The target was a ubiquitin-like domain from a jawed vertebrate. Its binding site ran along an exposed, largely hydrophobic strand and into the C-terminal tail, with basic residues on one side and a short strand and loop on the other. Every structure and binding effect described here was computed, and none was measured.

Target sequence: MGRTYQVSVIGMQGEKKTIDVANSEEEFNNMTVEKFKKKLAEKLPQEASDLSALRLLYTSKQLNDTDKFSDHGIKDKAIICIIIRLPGGR

Starting minibinder, 90 residues: SREERIELLERVLEELEKSGEKDGIAIAVIRELIDLLEEGKEEYTVLVLFVDKEGKPRPYRAKVNDIESIREFLESQGEDEAAEILKEFQ

Modelled complex:
């Protein structure tokens, strides 16, 4: 049965944000980090306004844009860390 | 000086890598800070949006021009030995 596969990130105010990634396990496992970053920009425009300034980590390992979720063992409901470089000391 | 701060952060990075982790959150943040210093972007902040070991969301700000903020971030990651290197600067 089809269902929504999700991951979570932390927003700039410390809030947990849930991101819908895929509606099948196959689509979820084949999700690239690059495509996921584009989904982040839709849901979290402030945090992901400049994708070049954004890095993602899972279980203390940096994710490369060409990697797939399955390459890192990312499962439904996983939590992904965001690191952002910001001008002006905010 | 900027060169002294880069050398200091490179010592921090070496200490972090001795613990066996190559891609950890702390390592990623310190590398971003070094890169920002090398680019002359001293007024930048590295914002870290992560979940700590207890599962709590923790937004941290490590400011390029604020050694104390960098030390506090390292302590939040349990990297006390690396954080001690920064106390030598002050």
């Amino acid at each position: 049965m089809g269902r929504t596969y999700q991951v979570s990130v932390i927003g700039m105010q410390g809030e947990k944000k849930t991101i819908d990634v895929a509606n099948s396990e196959e689509e979820f496992n084949n999700m690239t980090v690059e495509k996921f970053k584009k989904k982040l920009a839709e849901k979290l425009p402030q945090e992901a306004s400049d994708l070049s300034a954004l890095r993602l980590l899972y279980t203390s390992k940096q994710l490369n844009d060409t990697d797939k979720f399955s390459d890192h063992g990312i499962k439904d409901k996983a939590i992904i860390c965001i690191i952002i470089r910001l001008p002006g000391g905010r | 000086s900027r060169e002294e701060r880069i050398e200091l952060l490179e010592r921090v990075l070496e200490e972090l890598e001795k613990s066996g982790e190559k891609d950890g959150i702390a390592i990623a943040v310190i590398r971003e800070l070094i890169d920002l210093l090398e680019e002359g972007k001293e007024e930048y902040t590295v914002l870290v949006l992560f979940v700590d070991k207890e599962g709590k969301p923790r937004p941290y700000r490590a400011k390029v021009n604020d050694i104390e903020s960098i030390r506090e971030f390292l302590e939040s990651q349990g990297e006390d030995e690396a954080a001690e290197i920064l106390k030598e600067f002050q």

In the starting model, the binder's first strand paired with the target's backbone at Ile82, Ile84 and Leu86. Binder Leu47, Leu49 and Val51 covered a hydrophobic surface that included target Ile10 and Met12, while Glu32 and Glu39, on the binder's second helix, faced target Arg55 and Arg85. Each step mutated the baseline, meaning the best binder so far, and was compared with it.

The first step, Asp35Glu + Leu36Ile, lowered predicted affinity. Both positions lay on the second helix. Asp35 had only grazed target Arg85, whereas the longer glutamate formed salt bridges with Arg55 and Arg85, and Ile36 rested against Arg85 as leucine had. The contacts did not explain the loss, and the starting design remained the baseline.

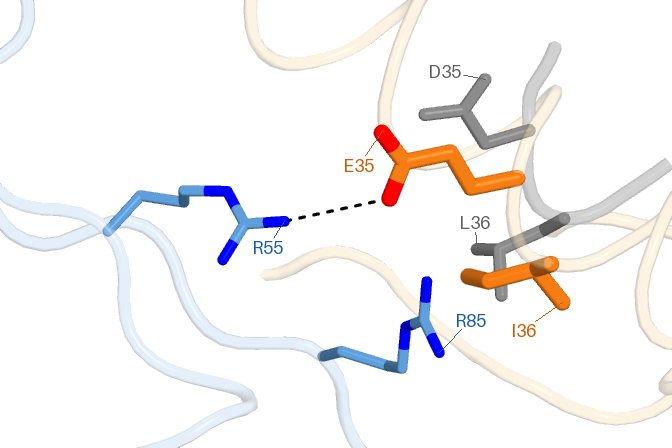
Asp35Glu + Leu36Ile beside target Arg55 and Arg85, with old side chains in gray, new ones in orange and target residues in blue. These views use one predicted model apiece and draw its polar contacts as dashes; the discussion ignores those that don't recur across predictions.

With Pro59Val, in the binder's second strand, computed binding went up sharply. Proline had lain against target Gly14, while valine lightly touched the whole stretch from Ile10 to Gly14. Binder Leu49 lost its contact with target Met12. Such light contacts hardly accounted for the gain, but valine suits a strand and restores the backbone NH that proline lacks, so a better-formed sheet may have been responsible. This variant became the baseline.

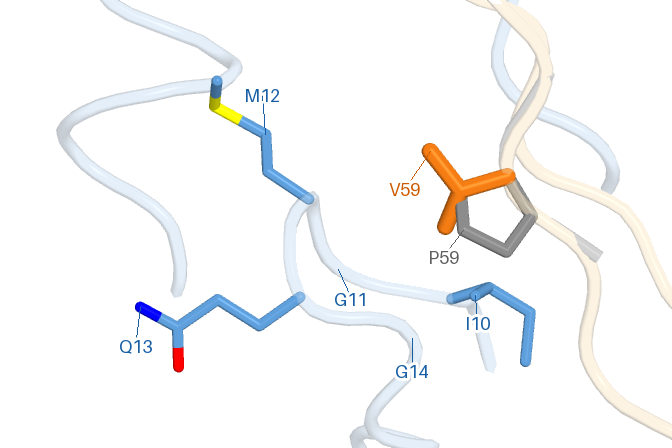
Pro59Val with the target stretch from Ile10 to Gly14.

Gly24Leu + Ile25Tyr was predicted to destabilize the complex and was dropped. At the start of the second helix, tyrosine kept isoleucine's contact with target Cys81 and also reached Leu57. In the preceding loop, Leu24 leaned on target Ser60 in place of glycine's backbone hydrogen bond, and binder Asp23 lost touch with target Lys61. This corner may have been too tight for the added bulk, though either mutation could have been the cause.

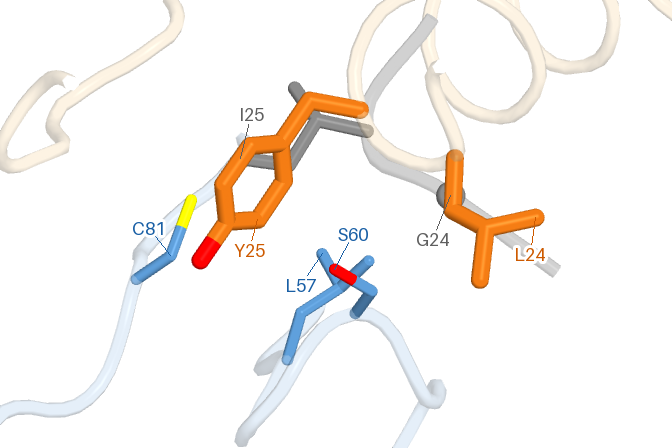
Ile25Tyr + Gly24Leu near target Leu57, Ser60 and Cys81.

Asp23Asn left predicted binding essentially unchanged. The loop aspartate had sat against target Lys61, while the neutral asparagine only brushed Ser60, and the hydrogen bond from binder Gly24 to Ser60 disappeared. These peripheral contacts apparently contributed little, and the baseline kept Asp23.

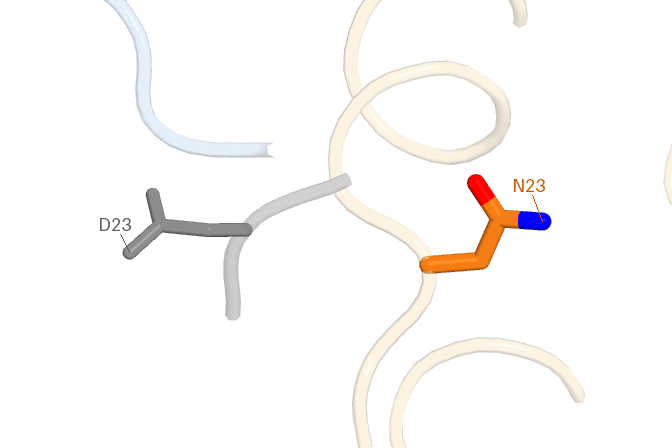
Asp23Asn, with the old binder laid onto the new pose and no target residue close enough to be drawn.

Predicted affinity fell steeply with Ala28Thr + Leu49Lys. On the helix, threonine settled against target Leu57 and Ile83, which alanine had only skimmed. On the pairing strand, lysine retained leucine's contacts with target Ile10, Gly11 and Ile82, and added Met12 and a salt bridge to target Glu47. Placing a charge on this hydrophobic patch may have cost more than the bridge returned, although crowding by Thr28 could not be excluded. Neither mutation was kept.

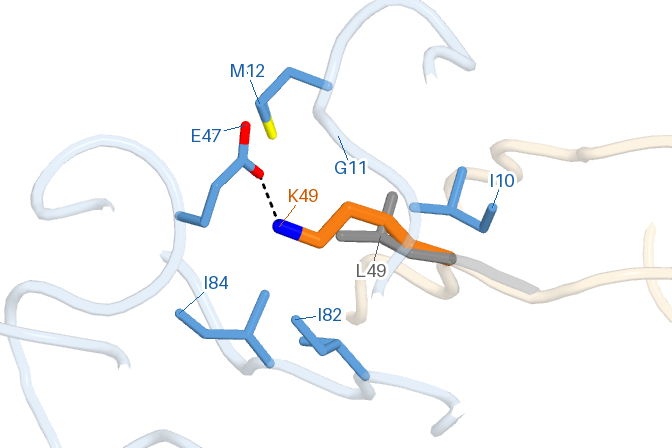
Leu49Lys among target Ile10, Gly11, Met12, Glu47, Ile82 and Ile84.

Glu32Arg + Glu39Tyr greatly reduced predicted binding and was also discarded. Glu32 had formed salt bridges with target Arg55 and Arg85, and Glu39 with Arg85, but neither replacement held a steady contact. The pose shifted, and binder Leu36 came away from Arg85. Removing both acids while setting an arginine opposite the target's arginines probably turned attraction into repulsion.

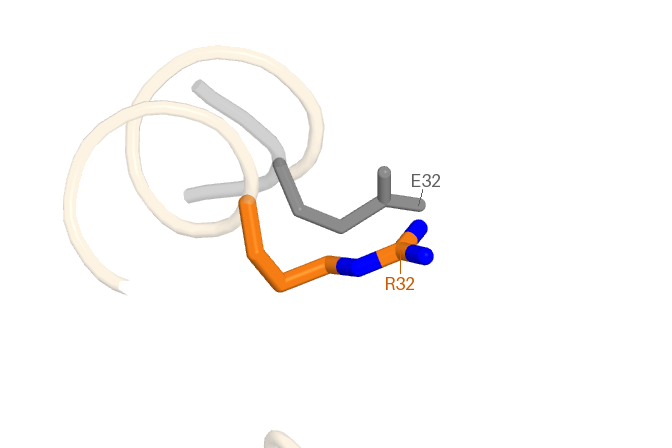
Glu32Arg, with the old binder laid onto the new pose and no target residue near enough to be drawn.

The next step, Asp23Pro + Tyr44Glu, sent computed binding far down, and the baseline stood. The variant could not be placed on the target with confidence, so its contacts were unknown. Tyr44, on the pairing strand, had lain across target Arg85, Leu86 and Pro87, a broad surface that glutamate would cover poorly. Losing the ring was a plausible cause, but proline might also have distorted the loop beside target Lys61.

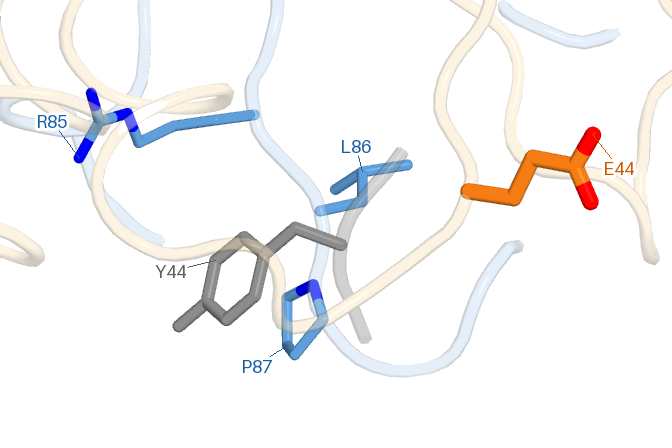
Tyr44Glu by target Arg85, Leu86 and Pro87, with the variant laid onto the earlier design's pose.

Ile25Pro + Phe50Met raised predicted affinity. Proline, which often fits well in a helix's first turn, exchanged isoleucine's contact with target Cys81 for contacts with Leu57 and Ser60. On the pairing strand, methionine lay against Cys81 as phenylalanine had, and neighboring Leu49 regained target Met12. The flexible methionine may have let the strand settle better, but this step could not apportion the credit. Both mutations joined Val59 in the new baseline.

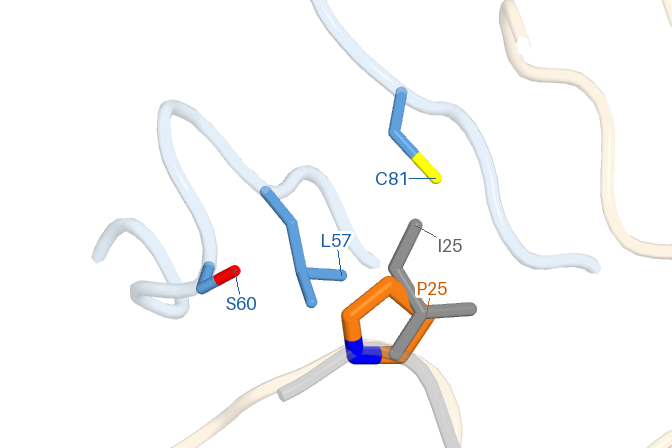
Ile25Pro with target Leu57, Ser60 and Cys81.

Asp23Ser + Leu49Trp was predicted to destabilize the complex severely and was set aside. Serine gave up aspartate's contacts with target Lys61 and Gln62, and binder Gly24 lost its bond to Ser60. Tryptophan preserved the backbone bond to target Ile82, but of leucine's packing against Ile10, Gly11, Met12 and Ile82, only Ile10 remained. Since Asp23Asn had tolerated similar loop losses, an oversized ring at position 49 was the likelier cause.

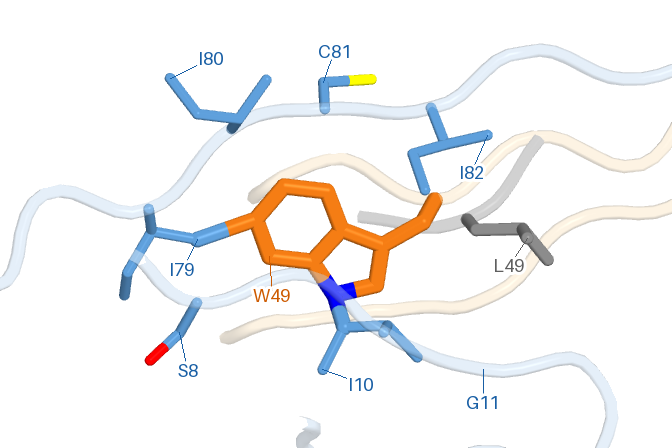
Leu49Trp with target Ser8, Ile10, Gly11 and Ile79 to Ile82.

Asp35Glu on its own made no real difference to predicted binding and was not adopted. Glutamate turned a faint contact with the target's arginines into a salt bridge to Arg55, perhaps too exposed to solvent to add much. This pointed to Leu36Ile as the liability in the first step, since β-branched residues suit helices less well, although the baseline had changed in between.

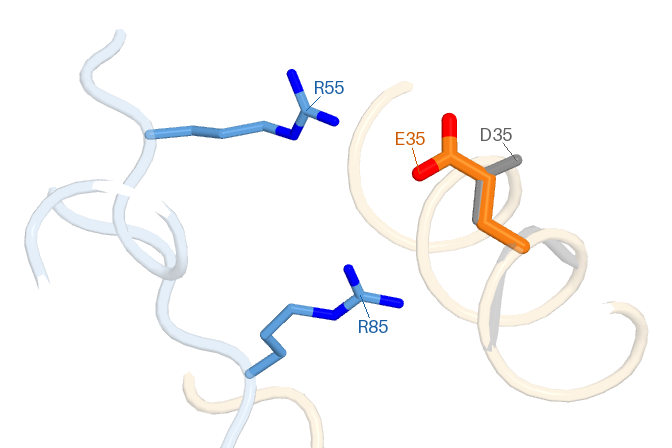
Asp35Glu facing target Arg55 and Arg85.

Computed binding dropped heavily with Glu32Arg + Lys63Phe, and the pair was rejected. No reliable pose emerged. In the baseline, Glu32 had bridged target Arg55 and Arg85, while Lys63, on the second strand, had hydrogen-bonded to the backbone of target Gly89, which a phenylalanine side chain cannot do. A second large loss involving Arg32 strengthened the case for charge repulsion, without isolating it.

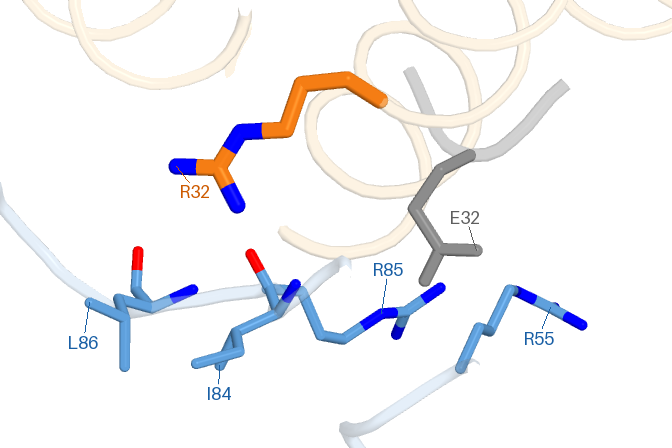
Glu32Arg near target Arg55, Ile84, Arg85 and Leu86, with the variant laid onto the earlier design's pose.

After Asp35Phe, predicted affinity stayed about level, and the baseline was retained. The ring lay against target Arg85, which aspartate had scarcely reached. Binder Glu39 lost its salt bridge to that arginine, while binder Lys41 no longer brought a like charge close to it. These effects may have canceled, or position 35 may simply have mattered little.

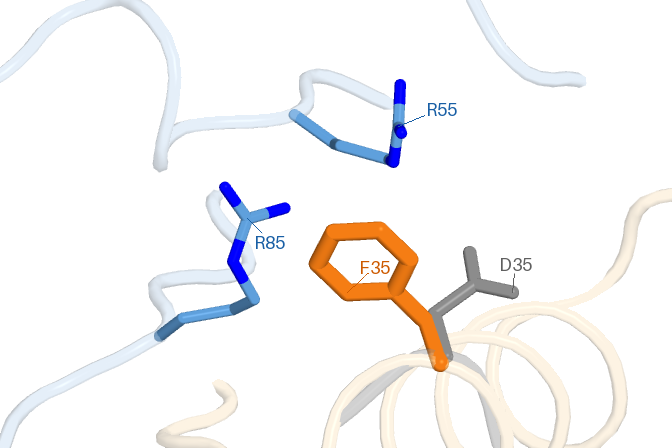
Asp35Phe next to target Arg55 and Arg85.

Met50Phe, which restored the original residue while leaving Pro25 in place, reduced predicted binding. Both side chains contacted target Cys81, but with phenylalanine, binder Leu49 again lost target Met12. The rigid ring may have fitted less comfortably and shifted the strand. Methionine therefore had a predicted benefit of its own in this background and stayed in the baseline.

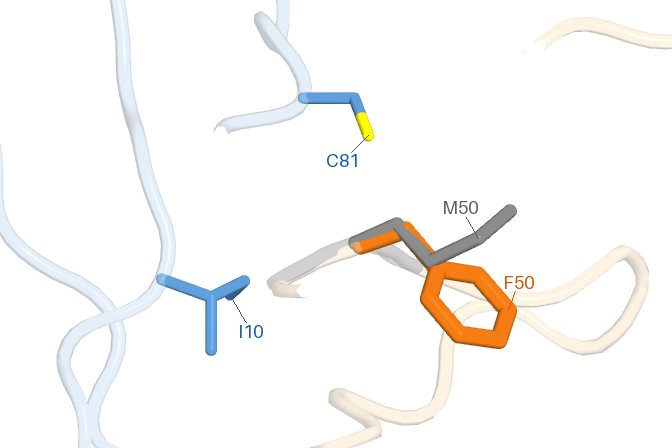
Met50Phe with target Ile10 and Cys81.

Shortening a helix acid with Glu32Asp left computed binding about where it was. Aspartate still touched both target arginines but kept its salt bridge only to Arg55, and binder Val29 gained contact with target Ile83. The bridge to Arg85 seemed dispensable, though nothing favored replacing Glu32.

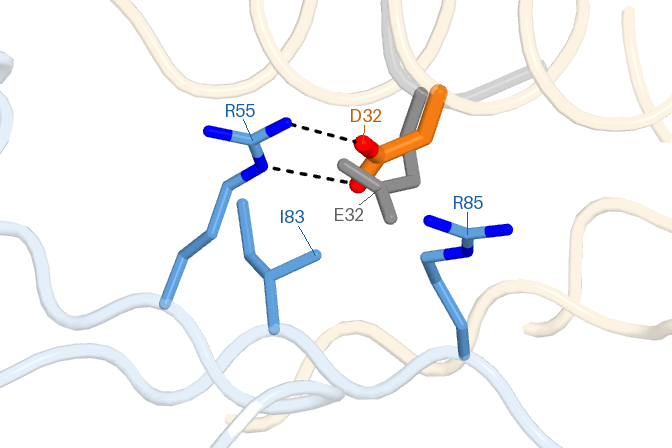
Glu32Asp with target Arg55, Ile83 and Arg85.

Ser19Val + Glu32Asp was predicted neither to stabilize nor to destabilize the complex appreciably. Position 19, on the first helix, made no lasting target contact as serine or valine. Asp32 again bridged only target Arg55, with binder Val29 against target Ile83. The baseline did not change.

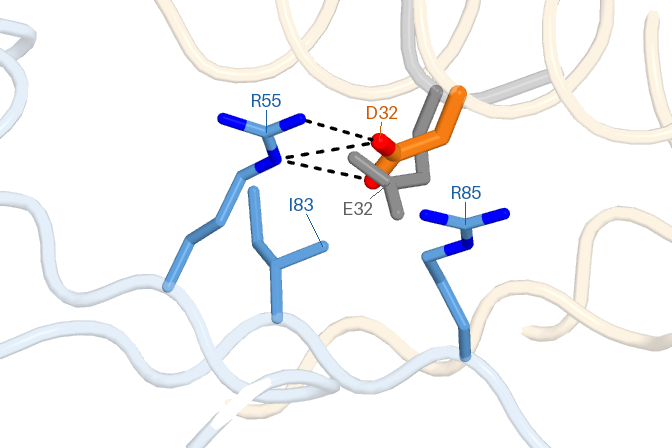
Glu32Asp, from the variant that also carried Ser19Val, beside target Arg55, Ile83 and Arg85.

Asp23Asn, repeated on the newer baseline, again had little effect on predicted affinity and was not retained. Asparagine abandoned the contacts with target Lys61 and Gln62, and binder Gly24 lost its bond to target Ser60. The repeat supported the view that these loop contacts carried little weight.

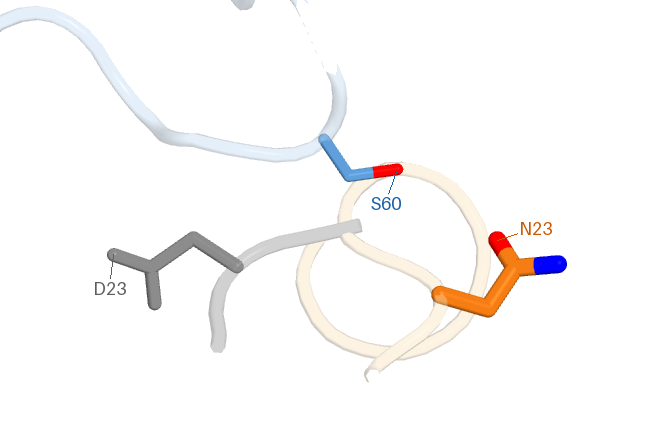
Asp23Asn near target Ser60, with the old binder laid onto the new pose.

With Glu32Asp + Thr45Lys, predicted binding was effectively unchanged, so the baseline held. Asp32 behaved as before. On the pairing strand, lysine lost threonine's hydrogen bond to target Gly88 but lay along Leu86 and kept the backbone bond to it, while binder Leu47 lost side-chain contact with target Ile84. Backbone pairing seemed more important at position 45 than side-chain identity.

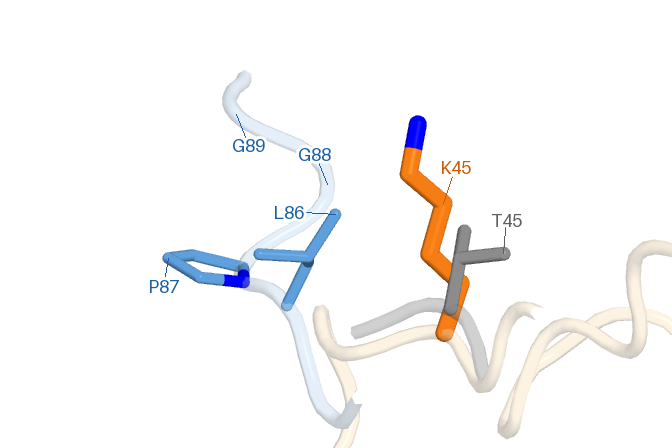
Thr45Lys alongside target Leu86, Pro87, Gly88 and Gly89.

Glu32Ala + Thr45Tyr produced no clear shift in computed binding and was not carried forward. Alanine lost the salt bridges and only grazed target Arg55, while binder Val29 gained target Ile83. Tyrosine kept the backbone bond to target Leu86 and spread over Leu86, Pro87 and Gly88, replacing threonine's hydrogen bond to Gly88. Either the acid at position 32 was dispensable or the new packing made up for it.

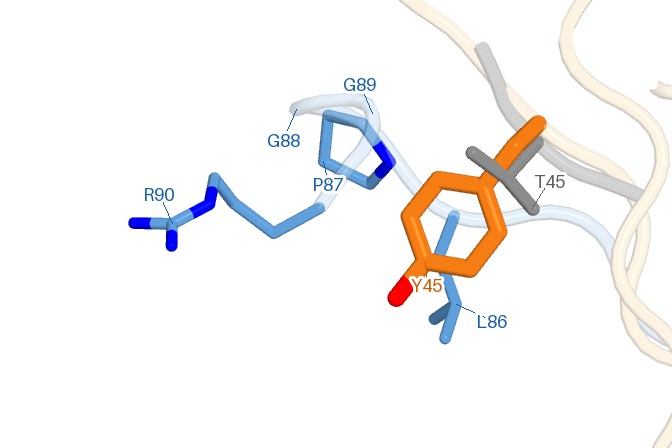
Thr45Tyr along the target's tail from Leu86 to Arg90.

The best design overall was the baseline carrying Ile25Pro + Phe50Met + Pro59Val. Its interface was modelled with confidence, and its predicted affinity was far above that of the starting design.

Final sequence: SREERIELLERVLEELEKSGEKDGPAIAVIRELIDLLEEGKEEYTVLVLMVDKEGKPRVYRAKVNDIESIREFLESQGEDEAAEILKEFQ

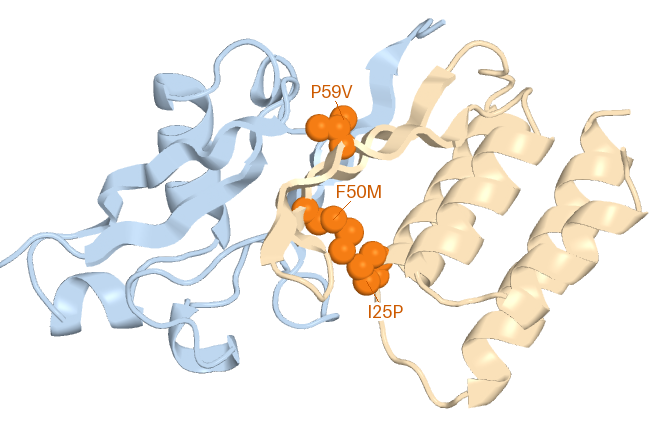
The whole final complex, with the target in pale blue, the binder in pale orange and side chains that differ from the start as orange spheres.

Overall, the predictions favored a binder strand paired with target Ile82, Ile84 and Leu86, with medium-sized hydrophobic side chains at binder positions 47, 49 and 51 covering the surface around target Ile10 and Met12. The best-supported choices were valine over proline at 59, opposite target Ile10 to Gly14, and methionine over phenylalanine at 50, against target Cys81. Pro25 fitted beside target Leu57 and Ser60, though its own benefit was never isolated. The favored design also kept Tyr44 across target Arg85 to Pro87, and Leu36 and acidic helix residues facing the target's arginines, where an extra salt bridge brought no predicted gain. Positions 19, 35 and 45 accepted the replacements tried, as did 23 with asparagine and 32 with aspartate or, alongside Tyr45, alanine. The predictions argued against arginine at 32, lysine or tryptophan at 49, glutamate at 44, isoleucine at 36 and added bulk at 24 and 25, with the caveat that each of these warnings came from paired mutations.